Designing a nanobody against a DUF7508 domain-containing protein

The target is a DUF7508 domain-containing protein from Actinomycetota.

Target sequence: MGIRLDKPWERLDSDSVSSLQAQLGVYQVADGDGNVLSVGYAGARHPFGIRSALEHEIRLHGKKATLFRYEFTSNYRSRWDELLMLHLHDHGQLPDHQRDEEGRVGRLSPN

Starting nanobody, numbered sequentially along the chain: QVQLVESGGGLVQPGGSLRLSCAASGSNIEDAHTGWYRQAPGKQRELVAHISILGIIDYADSVKGRFTISRDNAKNTVYLQMNSLKPEDTAVYYCNEFRLLSDDEGGGGFEFYNSWGQGTQVTVSS

In silico complex, binder last:
């Protein structure tokens, strides 16, 4: 059984993003009801880590994206896979922007 | 095609000031992360100052308090105001932008394409 990202949601806005450390890791973005819109990571190709990734999530989802939570880790690729696997298990499908990963992640799922 | 054209470099005495400009074409700078890097002879290119899409600003520790990055979205131009210049600031200064591309790999949903200017020489010498 993998470890879910079960931290309390934080408000996603410019102030909260600007106060983040520019570190690598994983994150979730959700609407105001807690429905996850994206499960993502920031790796070596992301200038300024999770902070820059969340800036693009705000641009991508607009007003829907009101909540986020995150975890700093240098093992972002394996942790991202774990979060996707848990999401697929819990919800039967991945968020729209991660749907291409369903075939790969489904082979790893305990179900 | 993105083109970045730097200007404003030159020779200046220690303690002096210069203002670098980077005019962009083929992209909208308010939709990209933009910044200034510098490279001295025999050294690796290093970040000097950065302004994000949302306007979040970061500076290298060595220039903090002396340099100021800004942008003018109407002119599609990024500036670097350099005050209290020191001989160790001597380098070629490059304008850079990172902007969103389509993500074919499914990584985190985002990939960045970077573009570089040709560079402008700043020399701080008496």
């Amino acid at each position: 059984m993998g470890i879910r990202l079960d931290k309390p949601w934080e408000r996603l806005d410019s102030d909260s993003v600007s106060s983040l450390q520019a570190q690598l890791g994983v994150y979730q973005v959700a609407d105001g009801d807690g429905n996850v819109l994206s499960v993502g990571y920031a790796g070596a190709r992301h200038p300024f880590g999770i902070r820059s990734a969340l800036e693009h999530e705000i641009r991508l989802h607009g007003k829907k994206a009101t909540l986020f939570r995150y975890e700093f880790t240098s093992n972002y690729r394996s942790r991202w896979d774990e979060l996707l696997m848990l999401h697929l298990h819990d919800h039967g499908q991945l968020p729209d922007h991660q749907r291409d990963e369903e075939g790969r992640v489904g082979r790893l799922s305990p179900n | 095609q993105v083109q970045l054209v730097e200007s404003g470099g030159g020779l200046v005495q220690p303690g002096g000031s210069l203002r670098l400009s980077c005019a962009a074409s083929g992209s909208n700078i308010e939709d990209a992360h933009t910044g200034w890097y510098r490279q001295a002879p025999g050294k690796q290119r290093e970040l000097v100052a950065h302004i994000s899409i949302l306007g979040i600003i970061d500076y290298a520790d060595s220039v903090k308090g002396r340099f100021t990055i800004s942008r003018d979205n109407a002119k599609n131009t990024v500036y670097l105001q350099m005050n209290s210049l020191k001989p160790e600031d001597t380098a070629v200064y490059y304008c850079n932008e990172f902007r969103l591309l389509s993500d074919d790999e499914g990584g985190g949903g985002f990939e960045f394409y970077n573009s570089w200017g040709q560079g402008t020489q700043v020399t701080v010498s008496s």

All structures and binding effects here are computational predictions, not experimental measurements.

1. With S52V in CDR2 and F112T in CDR3, predicted affinity falls sharply from that of the starting design, our template. In the template, binder S52 hydrogen-bonds to target E55, and binder F112 rests on the target's H46–P47 loop. Valine has no hydroxyl to offer E55, and threonine has less nonpolar surface than phenylalanine. The variant cannot be placed reliably, so neither change can be singled out.

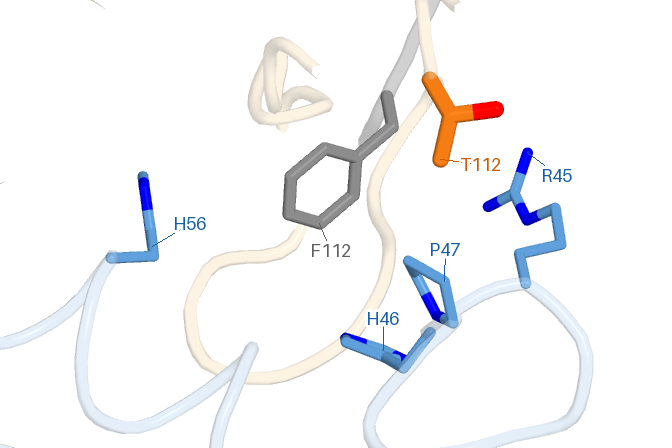
F112T beside target R45, H46 and P47, with the old side chain gray, the new one orange and target residues blue. Dashes in these pictures mark polar contacts in a single prediction; only those that persist from model to model count as bonds in the text.

2. The pair D31N and L54F comes out far behind in the prediction. Binder D31, in CDR1, forms a salt bridge with target R59, which neutral asparagine cannot reproduce. Binder L54, in CDR2, lies against target E55 and I58, where a rigid ring may fit poorly. Both explanations are inferences, since the variant's pose is uncertain.

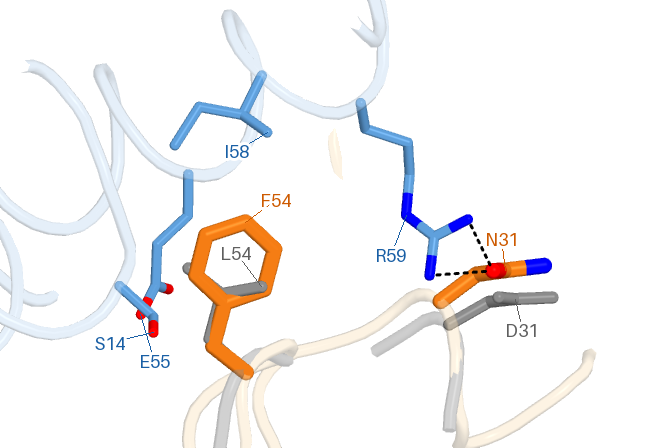
L54F and D31N with target E55, I58 and R59.

3. Two CDR3 replacements, L100M and G108S, leave predicted affinity about level. Methionine keeps the leucine's contact with target H56, adds a backbone hydrogen bond to it and reaches target H46. Serine meets target W80, Q98 and E101, whereas glycine only grazed the target. Extra contacts need not improve a design, and the template stays.

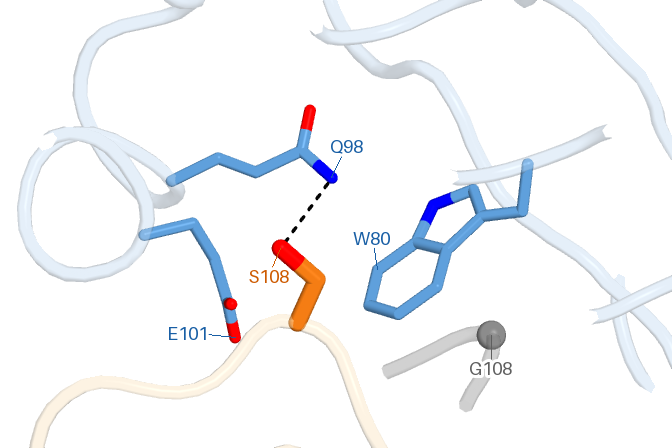
G108S near target W80, Q98 and E101, with the old binder overlaid on the new pose.

4. A variant with G106L and G108E is predicted to bind more weakly. In the template, binder G106 skims target E101, and G108 skims target Y27, G40 and Y41. No dependable pose emerges. Glycine allows backbone shapes that other residues resist, so losing two may constrain CDR3, though either replacement alone could be responsible.

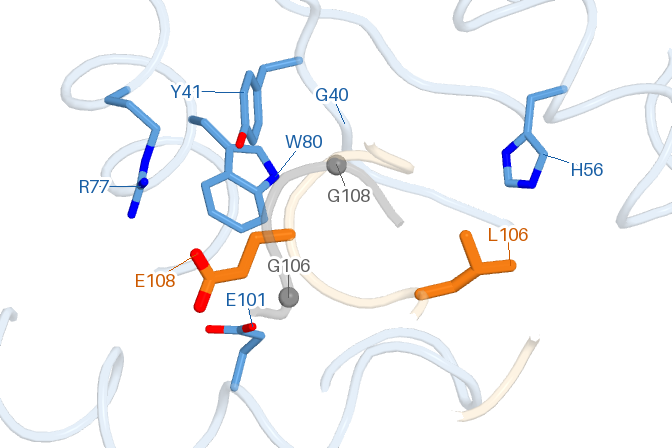
G108E and G106L with target G40, Y41, W80 and E101.

5. Combining D31E, S52Y and E105K gives a variant far inferior by the score. Glutamate preserves the charge facing target R59 but lengthens its reach. Tyrosine puts a large ring where a small serine bonded to target E55, making crowding plausible. Binder E105, in CDR3, had no steady partner. The new binding geometry is unresolved.

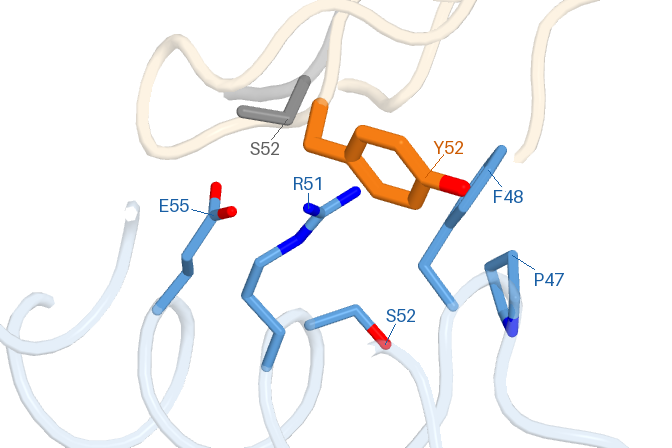
S52Y among target F48, R51, S52 and E55, with the variant overlaid on the earlier pose.

6. Predicted affinity falls with D31T, S52H and G107M. Threonine removes the charge paired with target R59, and histidine is a bulky stand-in for the serine at target E55. Methionine adds a side chain where CDR3 only brushed target Y41 and W80. Without a trustworthy pose, these possible costs cannot be separated.

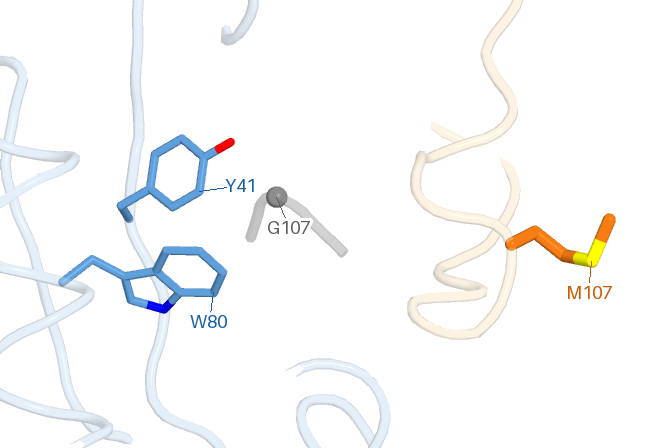
G107M near target Y41 and W80, with the variant overlaid on the earlier pose.

7. S52A together with F110L is predicted to bind much more weakly. Alanine is small, so bulk is an unlikely problem at binder position 52, but it lacks the hydroxyl that bonds to target E55. Binder F110, in CDR3, lies on target helix residues H56 and E57, which leucine may cover less well. The variant's placement is uncertain.

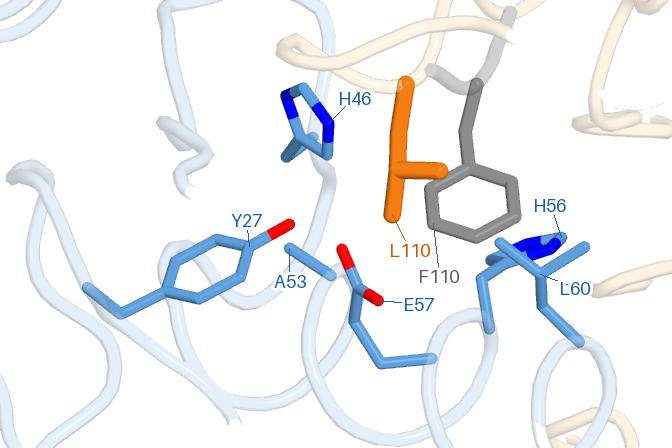
F110L with target H46, A53, H56, E57 and L60.

8. The variant carrying D58E and F112D comes out behind in the prediction, with no reliable pose. Binder D58, in CDR2, forms a salt bridge with target R51, and an extra methylene could upset that geometry. Aspartate at binder position 112 would bring a charge against target H46 and P47, where a nonpolar side chain sat.

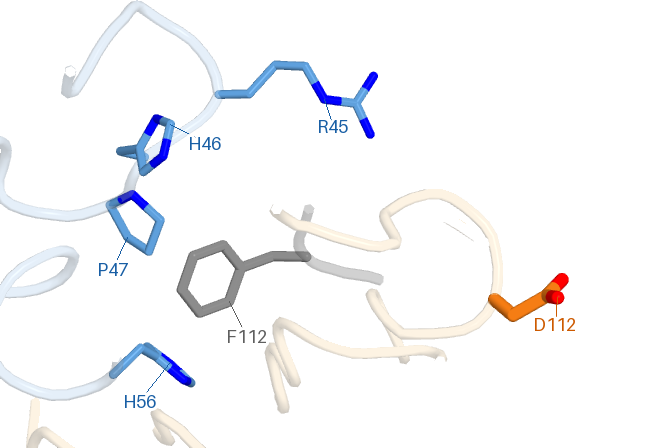
F112D near target R45, H46 and P47, with the variant overlaid on the earlier pose.

9. With H33T and F110L, predicted affinity drops steeply. Binder H33, in CDR1, leans on target S52 and E55, which the shorter threonine may not reach. The pose is again unsettled. F110L has now accompanied two large losses with different partners, which suggests, without proving, that the ring matters.

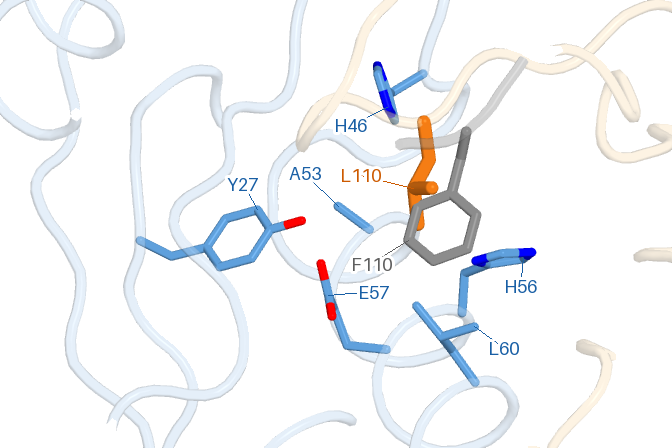
F110L beside target A53, H56, E57 and L60.

10. Pairing S52A with F112L is inferior by the score and yields no dependable pose. Leucine keeps a nonpolar surface available for target H46 and P47, but alanine cannot bond to target E55. The loss is smaller than in variant 7, which shares S52A, so leucine seems better tolerated at binder position 112 than at 110.

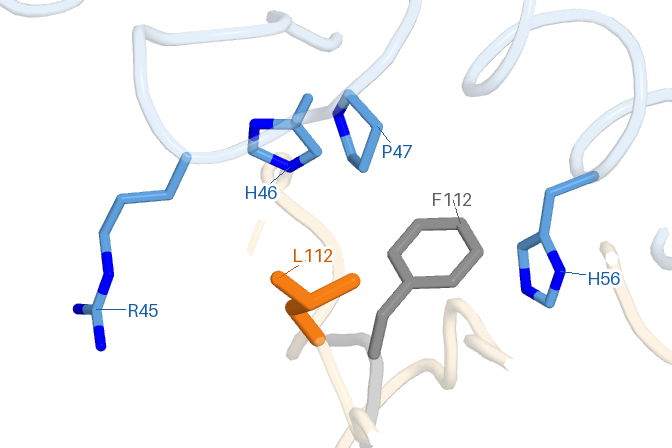
F112L with target R45, H46 and P47.

11. The replacements L54R, I56Y and F112Y come out behind in the prediction. Arginine puts a charge where binder L54 met target I58 as well as E55. One tyrosine enlarges binder I56, which fits against target V17, S18 and E55 in CDR2's part of the site; the other adds a hydroxyl near target P47. Polarity or bulk may be at fault, but the pose is too uncertain to tell.

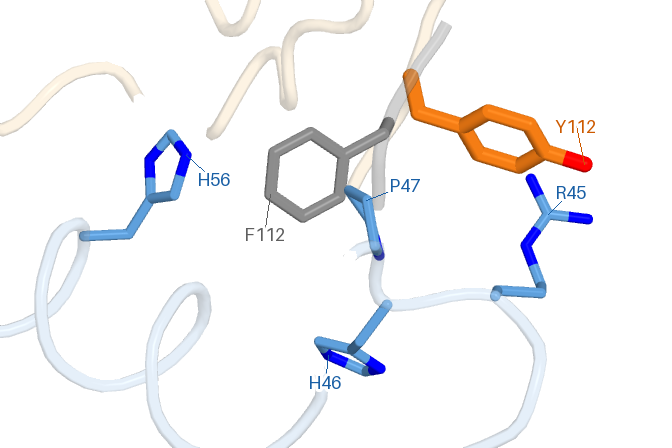
F112Y near target R45, H46 and P47, with the variant overlaid on the earlier pose.

12. With I53L and E105Y, predicted affinity rises. Binder position 53, in CDR2, keeps its backbone hydrogen bond to target E55, and the leucine now also lies against target E55, H56 and R59. Moving the side chain's branch outward may improve its fit on this helix. Binder Y105 has no steady contact, though its contribution cannot be excluded. Both replacements enter the template.

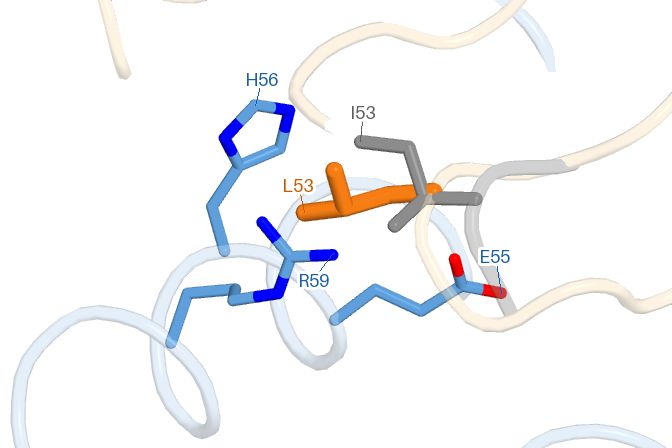
I53L with target E55, H56 and R59.

13. A variant with L53P and F112L is predicted to bind far more weakly than this new template. Proline restricts the backbone, has no amide hydrogen and lacks leucine's reach toward target E55, H56 and R59. The other replacement removes the ring touching target H46. Distortion of CDR2 is plausible, but no reliable pose is available to confirm it.

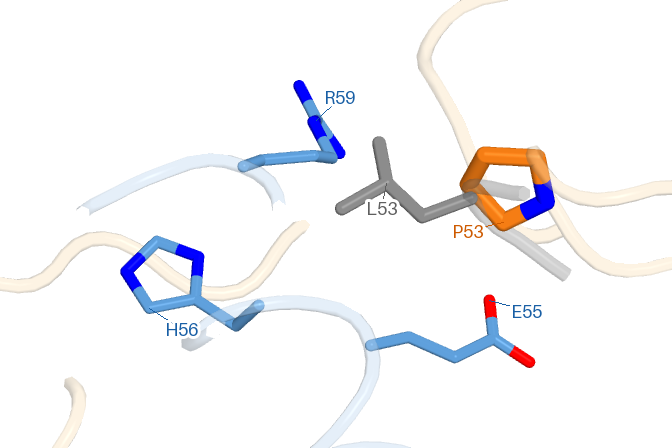
L53P with target E55, H56 and R59.

14. Three CDR3 replacements, S102E, G106L and G107R, come out ahead in the prediction. Binder E102 reaches target L60, where serine had no steady contact. Binder L106 trades the glycine's backbone hydrogen bonds to target H97 and Q98 for packing against target Q98, E101 and R104. Binder R107 makes a backbone hydrogen bond to target Y41, which glycine only grazed. Binder Y105 also gains a hydrogen bond to target H61 and contact with target H97, while binder I56 gains contact with target E55. The loop appears better seated, and all three replacements join the template. G106L was also in variant 4, so that loss did not rule it out.

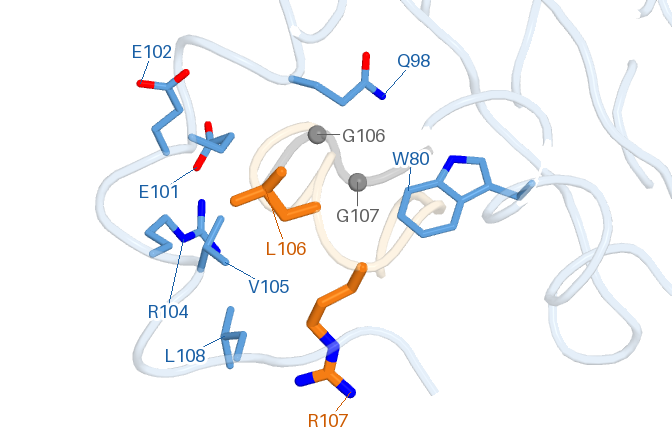
G106L and G107R near target W80, Q98, E101 and R104, with the old binder overlaid on the new pose.

15. Predicted affinity falls sharply with E102N and G108Q. Asparagine loses the contact with target L60. The template's G108 makes a backbone-to-backbone hydrogen bond with target strand residue Y41, whereas glutamine bonds to target R77 instead. Binder Y105 also lets go of target H61 and H97, and binder I56 of target E55. One new hydrogen bond apparently does not repay these wider losses.

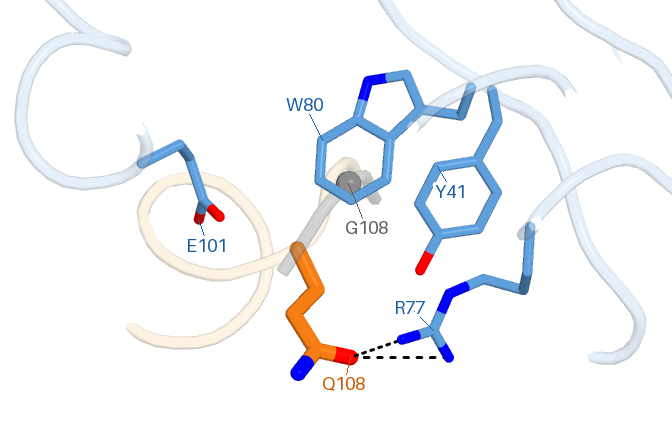
G108Q with target Y41, R77, W80 and E101.

16. G108F with F110L is far inferior by the score. The binder shifts, and F108 settles against target W80, L84 and Q98 in place of the backbone bond to Y41. Binder F110 had covered target A53, H56, E57 and L60 and made a backbone hydrogen bond to H46; leucine merely grazes target Y41. Hydrogen bonds from binder Y105 and R107 also disappear. The new hydrophobic contact seems a poor exchange for the original seating.

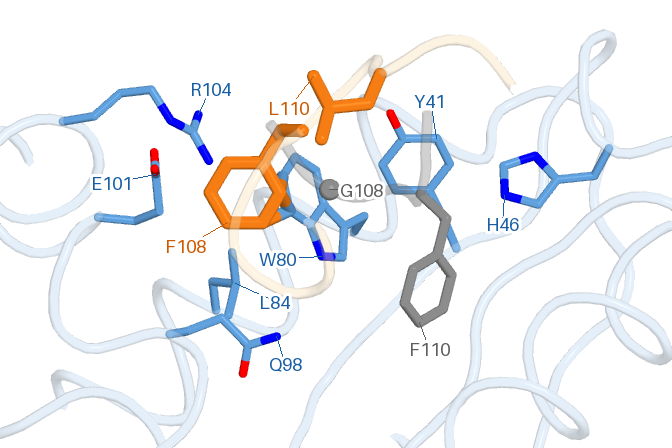
G108F and F110L with target Y41, H46, W80, L84 and Q98.

17. Adjacent replacements L53P and L54I come out far behind in the prediction. The template's two leucines cover target E55, H56, I58 and R59, and the backbone of binder L54 bonds to target E55. Proline followed by a β-branched residue may bend CDR2 away from this helix, although the variant's placement is uncertain.

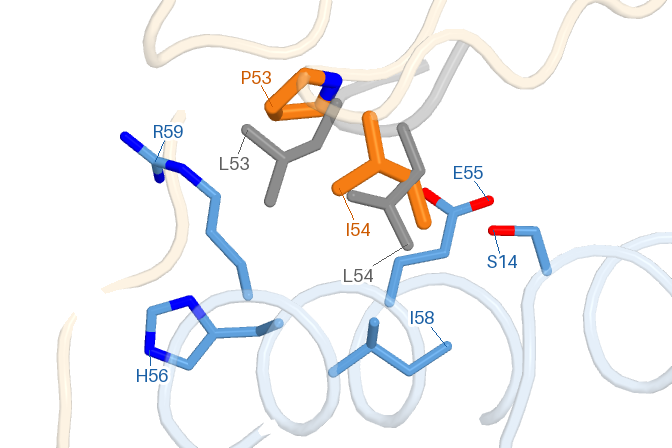
L54I and L53P with target E55, H56, I58 and R59.

18. With F112V and Y113E in CDR3, the variant is predicted to bind more tightly. Valine keeps contact with target H46 and P47 but gives up R45, and binder position 113 has no steady contact before or after. Binder Y105 loses contact with target Q98, and binder R107 its bond to target Y41. These contacts do not explain the gain, but a ring at binder position 112 is evidently dispensable here. Both replacements are kept.

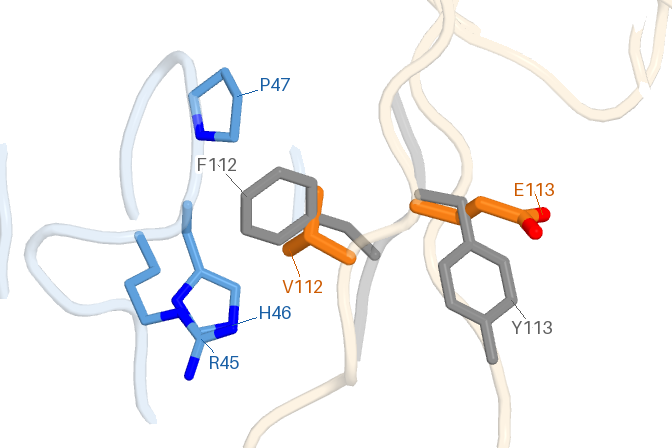
F112V and Y113E with target R45, H46 and P47.

Variant 18 is the best design overall and comes out far ahead of the start in the prediction, with a confidently modelled interface. It carries I53L, S102E, E105Y, G106L, G107R, F112V and Y113E.

Final sequence: QVQLVESGGGLVQPGGSLRLSCAASGSNIEDAHTGWYRQAPGKQRELVAHISLLGIIDYADSVKGRFTISRDNAKNTVYLQMNSLKPEDTAVYYCNEFRLLEDDYLRGGFEVENSWGQGTQVTVSS

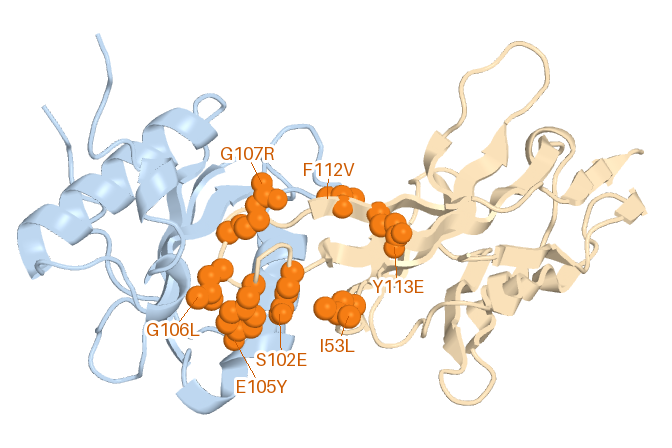
The final complex, with the target pale blue, the binder pale orange and side chains that differ from the start as orange spheres.

Because every variant combines replacements, the preferences at single positions remain inferences. The predictions favor a binder centered on the target helix from R51 to L60. Around target E55, they favor a small hydroxyl at binder position 52, histidine at 33 and aliphatic side chains at 53, 54 and 56. Binder D31 and D58 flank this patch with salt bridges to target R59 and R51, while binder L47, H50 and F98 cover target F48.

In CDR3, the predictions favor phenylalanine at 110 across target A53, H56, E57 and L60, and glutamate at 102 reaching target L60. Glycine at 108 suits the backbone pairing with target Y41, although serine was tolerated in the starting design. Larger residues are accepted at binder positions 106 and 107, and valine at 112 suffices for target H46 and P47.

The changes to avoid, on these predictions, are replacing binder S52, altering the acids at 31 and 58, putting proline at 53, adding a large side chain at 108 and giving up the ring at 110.